Side-chain chemistry at a nanobody interface with an integrase

The site considered here, on an integrase from Marinobacteraceae, poses a mixed chemical problem. Its largely helical surface sets basic side chains beside amides, valines and aromatic rings, and a binder must compensate for the water it displaces from the polar groups it covers.

The target, possibly a single domain of the protein, has the sequence: MQLDRVLENLDFRRLQPNERKRYINRIHNVVVVIEKRFPEVVRPDQIKLKHAQYFRNVWLPNHSASERTRQEHMRALGLLVMALGRDQSWLGALGITQPKGRGGRPTSVGVKKQKP

The starting nanobody has the sequence: QVQLVETGGGLVQPGGSLRLSCTASGFTFRYSAMNWVRQAPGKGLEWLSGISSYIGMAYYADSVKGRFTISRDNAKNTLYLQMNSLQPDDTAVYFCAKSEVLFDDPPEPLRNLEYWGQGTQVTVSS

In silico complex, binder last:
């Protein structure tokens, strides 16, 4: 699944190049898992809440051994939801709090506003 | 049926170079993350490198960073590992392995390796 246009909605300018690479990889991990489980999902606009819930509640708990990997992929899932322009209710349904970063700091990745 | 076949191993002198190949069949190669893992004599498995399925992002264990280069040719269903500046402690059986995703923290990559090749021996000796 091509994510180039979806990823353009995210603002990576505050990240070092290696950090940006890791965030992008983790977002692709989410999408690859969804595609393989739900072969009818071939475009980003077809990603529904049930697909995101599968990743969060089923796949990720069974495939991550560390709290760090789980938290980073939870962040990547939240970024995907925001980049797709989905309703904020998705974040609640996925158990994702708005990221303040460690120690209450803002996240270094935002969503770009599109001009009307 | 998934098959992974490694080739290109052999005997090389310290400081030398080798290029390993892994030919894949039985799955859609471009949709999978691909990995290199080695096992030195009497040692456990060590993840070396991985390359993602879409944009081809490459990751390396610290032990090989700067010396090894992972690459893939999706048209030929082939994964490569270019190994430079080889030392005796690089002596091992080298395995190609397929995963759904590429975790970018090396302590976890071994858990999610779905299919493995039979391995190819690399020996670095004077």
């Amino acid at each position: 699944m091509q994510l180039d246009r979806v990823l353009e909605n995210l603002d990576f300018r505050r990240l070092q190049p290696n950090e940006r690479k890791r965030y992008i990889n983790r977002i692709h991990n989410v999408v690859v898992v969804i595609e393989k489980r739900f072969p009818e999902v071939v475009r980003p606009d077809q990603i529904k809440l049930k697909h995101a819930q599968y990743f969060r509640n089923v796949w990720l708990p069974n495939h991550s051994a560390s709290e760090r990997t789980r938290q980073e992929h939870m962040r990547a899932l939240g970024l995907l939801v925001m980049a797709l322009g989905r309703d904020q209710s998705w974040l609640g349904a996925l158990g994702i709090t708005q990221p303040k970063g460690r120690g209450g700091r803002p996240t270094s990745v935002g969503v770009k506003k599109q001009k009307p | 049926q998934v098959q992974l076949v490694e080739t290109g191993g052999g005997l090389v002198q310290p400081g030398g170079s080798l290029r390993l190949s892994c030919t894949a069949s039985g799955f859609t190669f471009r949709y999978s993350a691909m990995n290199w893992v080695r096992q030195a004599p009497g040692k456990g498995l060590e993840w070396l490198s991985g390359i993602s399925s879409y944009i081809g992002m490459a990751y390396y264990a610290d032990s090989v960073k700067g010396r090894f280069t992972i690459s893939r040719d999706n048209a030929k269903n082939t994964l490569y590992l270019q190994m430079n500046s080889l030392q005796p402690d690089d002596t091992a059986v080298y395995f190609c392995a397929k995963s759904e995703v590429l975790f970018d923290d090396p302590p976890e990559p071994l858990r999610n390796l779905e299919y493995w090749g039979q391995g190819t021996q690399v020996t670095v000796s004077s």

Residues are numbered sequentially along each chain, without an antibody scheme. All structures and effects come from computation rather than experiment. Each variant is built on, and compared with, the best design so far, called the baseline.

The swap G56D, in CDR2, leaves predicted binding about the same. Neither glycine nor aspartate keeps a lasting contact with the target, and the starting design remains the baseline.

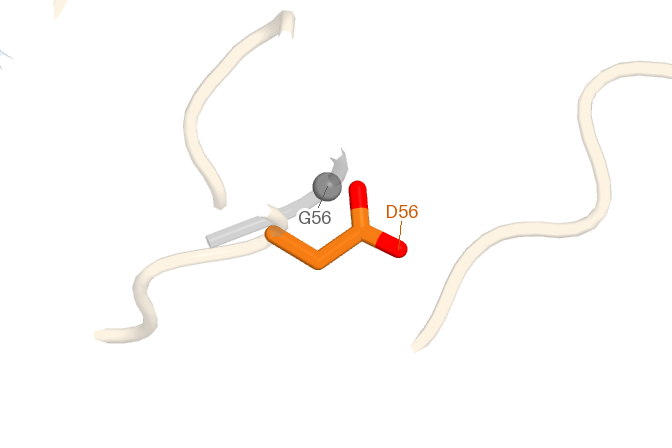
G56D, with the old residue gray and the new orange; target residues, blue in other close-ups, are too distant to appear. Only one of the repeated predictions is pictured each time, with dashes for its possible hydrogen bonds; the text counts only contacts that most of the models share.

Y31K in CDR1 and M57I in CDR2 are together computed to be favorable. Position 31 only grazes target Val32, whether as tyrosine or lysine. Ile57 keeps methionine's contacts with target Lys21 and Asn25 and adds Ile24, while binder Tyr59 comes to rest against target Arg22. The branched side chain may fit this helix more snugly, but neither swap is tested alone. Both enter the baseline.

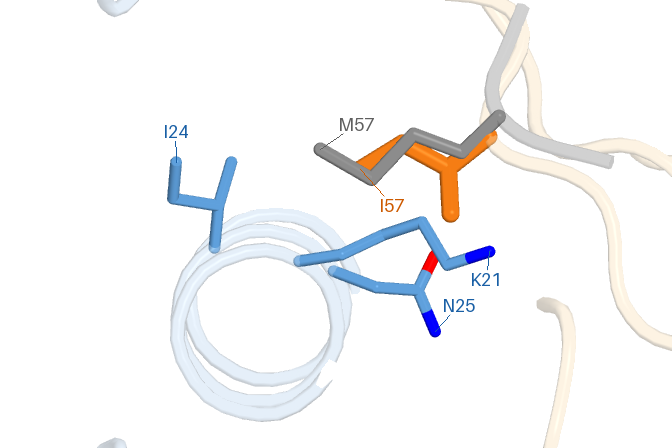
M57I beside target Lys21, Ile24 and Asn25.

With L102W, in CDR3, predicted binding is far weaker. Leu102 makes backbone hydrogen bonds with target Asn25 and Asn29, whereas the tryptophan variant cannot be placed reliably on the target. A bulky indole may keep the loop from approaching these amides, and leucine stays.

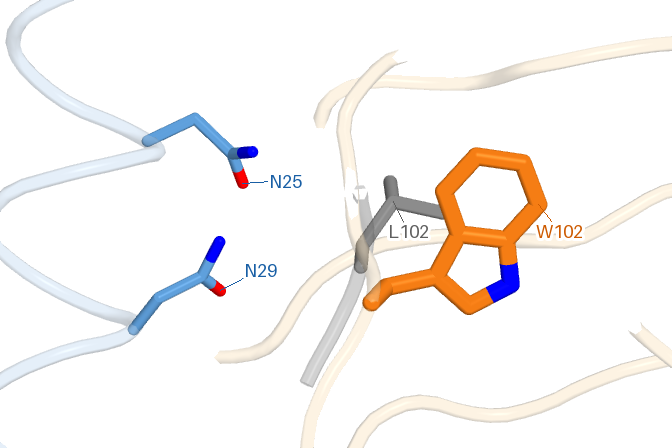
L102W with target Asn25 and Asn29.

E108I, also in CDR3, is predicted to be tolerated, with no clear gain. Glu108 lies against target Ser64, Ala65 and Thr69, hydrogen bonding to the backbone of Ala65 and Ser66 and the hydroxyls of Ser66 and Thr69. Isoleucine holds none of these contacts, although others appear, including a bond from binder Arg111 to the backbone of target Ser64. Glutamate's bonds may do little more than repay its desolvation. The baseline is unchanged.

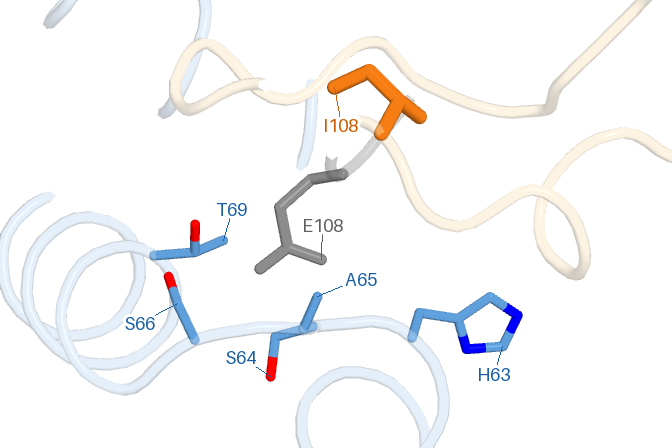
E108I near target His63, Ser64, Ala65, Ser66 and Thr69.

A variant combining F103D and D104N in CDR3 is predicted to bind far worse. In the baseline, Phe103 sits among target Trp59, His63, Thr69 and His73, and Asp104 forms salt bridges with target Arg22 and Arg26. The variant has no dependable bound structure and is dropped. Putting a charge among aromatic rings and removing one beside arginines could each be costly.

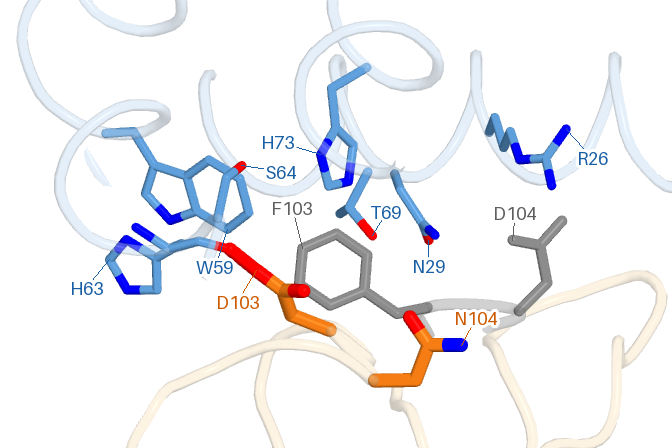
F103D and D104N with target residues including Arg26, Trp59, His63 and His73.

The CDR3 pair V101S and E108Q is computed to be strongly unfavorable. Val101 normally rests on target Asn29 and Trp59, and Glu108 bonds to the target loop around Ser66, but the variant's placement is uncertain. Since position 108 tolerates isoleucine, suspicion falls on the loss of valine's nonpolar surface, though this is not isolated. Neither swap is kept.

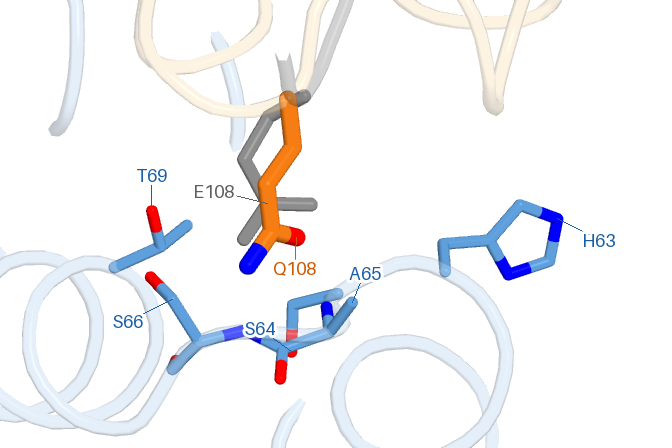
E108Q, overlaid on the earlier design's pose, near target His63 to Ser66 and Thr69.

The CDR3 variant N112A is predicted to bind more weakly. Asn112 leans on target His63 and hydrogen bonds to its backbone, while alanine makes no persistent contact, presumably because it is too short and lacks the amide. Binder Glu108 also loses touch with target Ser64. Asparagine is retained.

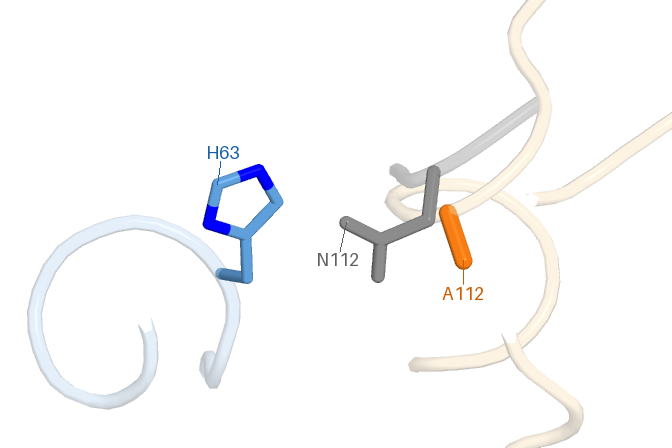
N112A beside target His63.

Predicted binding is much weaker when V101S is joined by D104Y. No credible complex emerges to replace the one in which valine touches target Asn29 and Trp59 and aspartate pairs with the two arginines. Serine offers less nonpolar surface and tyrosine no negative charge, so either could be responsible, and both are discarded.

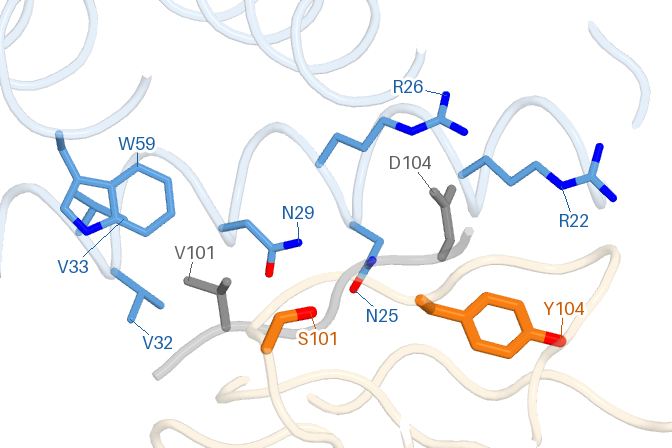
D104Y and V101S with target residues including Arg22, Arg26, Asn29 and Trp59.

On its own, F103I is predicted to be severely damaging. Isoleucine still reaches target Trp59, Thr69 and His73, but exchanges His63 for Ser64. Binder Leu102 loses its bond to target Asn25, and binder Tyr59 leaves target Arg22 and Asn25, despite new contacts elsewhere in CDR2. Hydrophobicity alone seems insufficient where a flat ring can lie among other rings, and Phe103 stays.

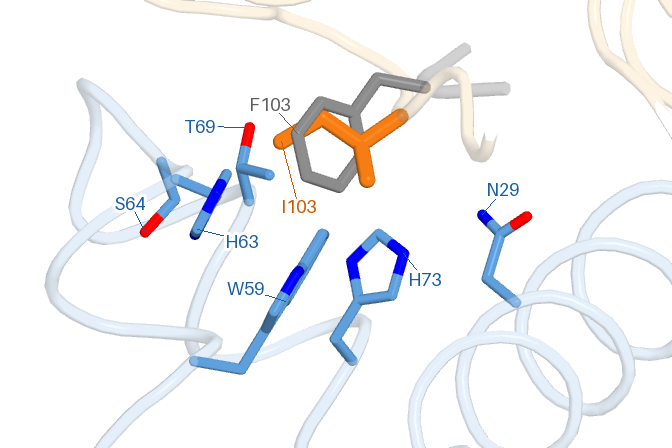
F103I among target Asn29, Trp59, His63, Ser64, Thr69 and His73.

The single swap D104N makes predicted binding far weaker. Aspartate bridges target Arg22 and Arg26, whereas asparagine merely brushes Arg22 and Asn25, and several packing contacts elsewhere lapse. Because the two side chains are nearly the same size, the lost charge is the likely cause. The baseline keeps Asp104.

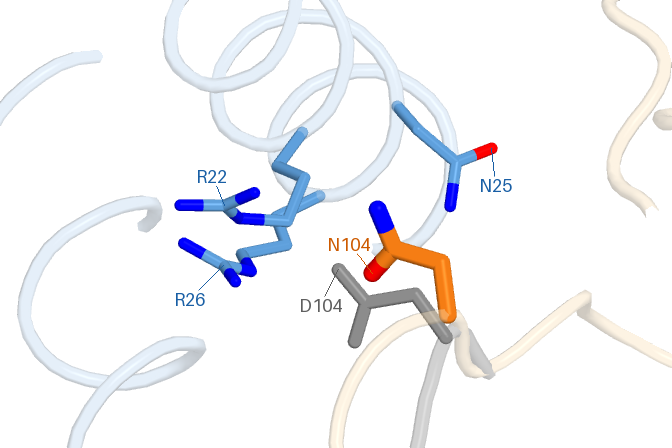
D104N facing target Arg22, Asn25 and Arg26.

With E100L, in CDR3, the nanobody is predicted to bind more tightly. Glu100 touches target Lys36 and forms a salt bridge with it. Leucine keeps the packing and extends it to target Val32 and Val33. Binder Glu114 also loses its salt bridge to Lys36, while binder Lys98 no longer sits near that like charge. Covering the valines apparently outweighs the lost ion pairs, and Leu100 joins the baseline.

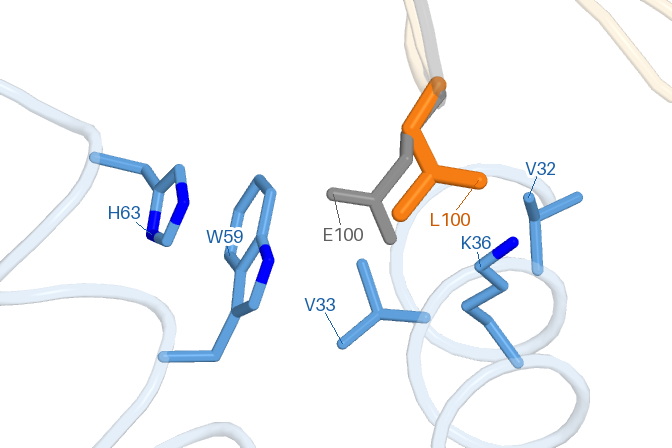
E100L with target Val32, Val33, Lys36, Trp59 and His63.

Together, I57W in CDR2 and R111L in CDR3 are computed to be highly unfavorable. In the current baseline, Ile57 lies on target Lys21 and Asn25, and Arg111 on target Ala65. The variant yields no trustworthy arrangement, so possible crowding by tryptophan cannot be separated from the loss of arginine. Neither swap is adopted.

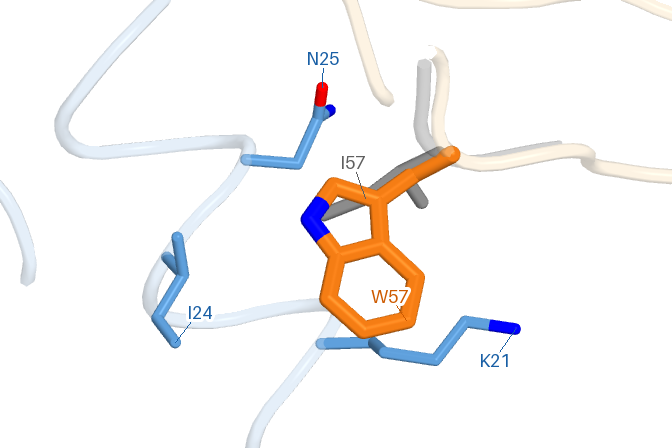
I57W, superimposed on the earlier design's pose, by target Lys21, Ile24 and Asn25.

The L100Q variant is predicted to bind much worse. Leucine's packing against target Val32, Val33 and Lys36 gives way to an uncertain binding geometry. Glutamine plausibly falls short because it supplies neither leucine's hydrocarbon tip nor the charge with which glutamate pairs with Lys36. Leucine remains.

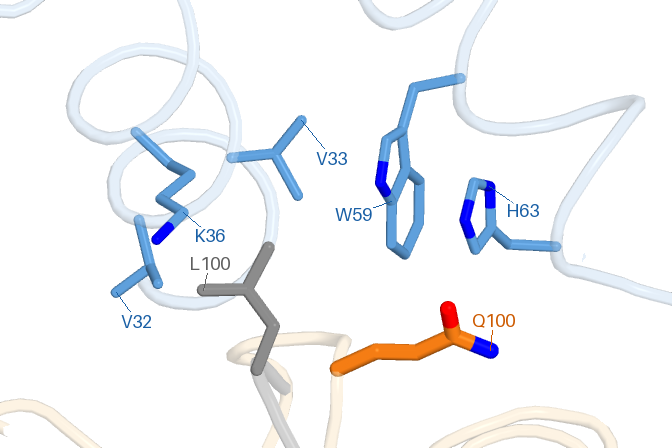
L100Q, laid onto the earlier design's pose, near target Val32, Val33, Lys36, Trp59 and His63.

Making L100W and V101H at once is predicted to be very damaging. The original aliphatic pair covers target Asn29, Val32, Val33, Lys36 and Trp59, but the variant finds no convincing position and is set aside. Two larger rings may overfill this space, although their separate effects are unknown.

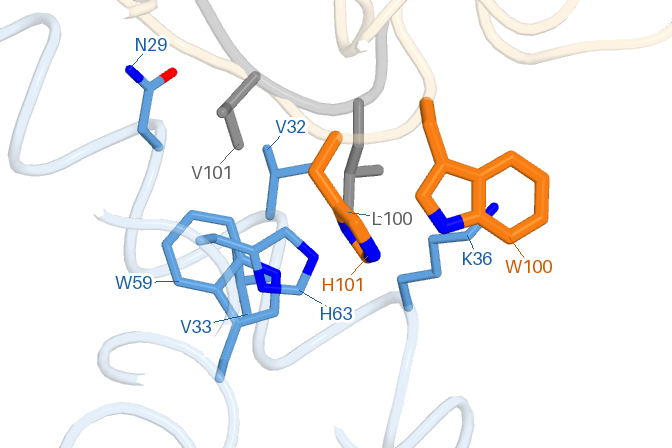
L100W and V101H with target Asn29, Val32, Val33, Lys36, Trp59 and His63.

P109N, in CDR3, is predicted to be advantageous. Neither residue holds a steady contact with the target, and a salt bridge from binder Asp105 to target Arg68 disappears, so the contacts do not explain the gain. Removing proline's backbone constraint might let the loop settle more comfortably. Asn109 is carried forward.

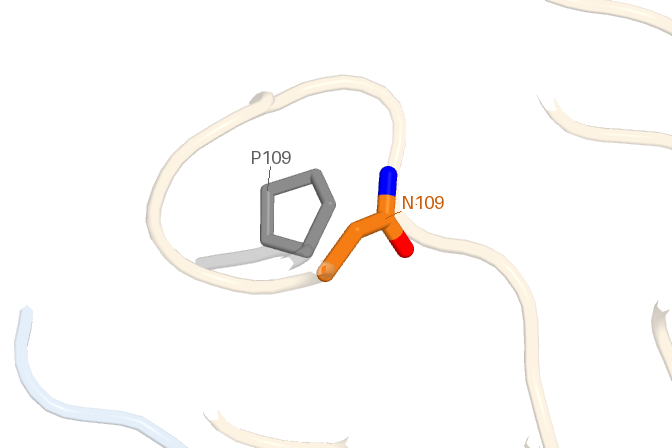
P109N, with no target residue near enough to be drawn.

For L100T, predicted binding is far weaker. Where leucine spans target Val32, Val33 and Lys36, the threonine variant has no well-defined bound position. Short, polar and uncharged, threonine probably reproduces neither leucine's packing nor glutamate's ion pair, and the swap is not kept.

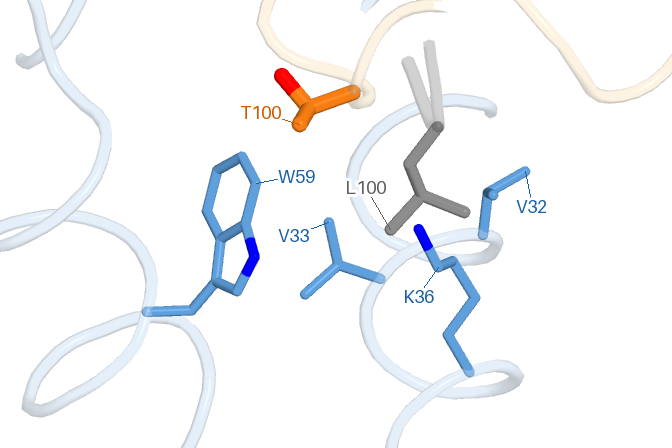
L100T beside target Val32, Val33, Lys36 and Trp59.

The best design overall carries Y31K, M57I, E100L and P109N. Its interface is modelled with confidence, and it is predicted to bind far better than the start.

Its sequence is: QVQLVETGGGLVQPGGSLRLSCTASGFTFRKSAMNWVRQAPGKGLEWLSGISSYIGIAYYADSVKGRFTISRDNAKNTLYLQMNSLQPDDTAVYFCAKSLVLFDDPPENLRNLEYWGQGTQVTVSS

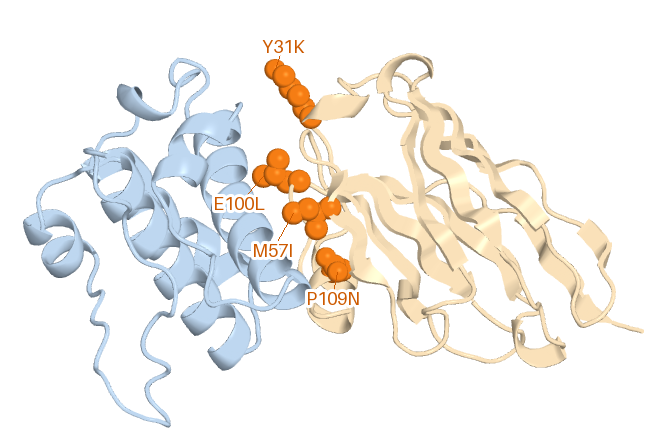
The final complex, with the target pale blue, the binder pale orange and side chains that differ from the start as orange spheres.

The predictions favor an interface carried mainly by CDR3. They call for a medium-sized aliphatic side chain at binder position 100 over the target's valines, an aromatic ring at 103 beside target Trp59 and His73, and a carboxylate at 104 facing target Arg22 and Arg26. They also favor keeping binder Leu102 and Asn112 with their hydrogen bonds, and prefer asparagine to proline at 109. Support for Val101, and for Ile57 with Lys31, comes only from combined swaps, while positions 56 and 108 show some latitude. The changes to avoid are a neutral polar residue at 100, tryptophan's bulk at 102, loss of the ring at 103 and loss of the charge at 104.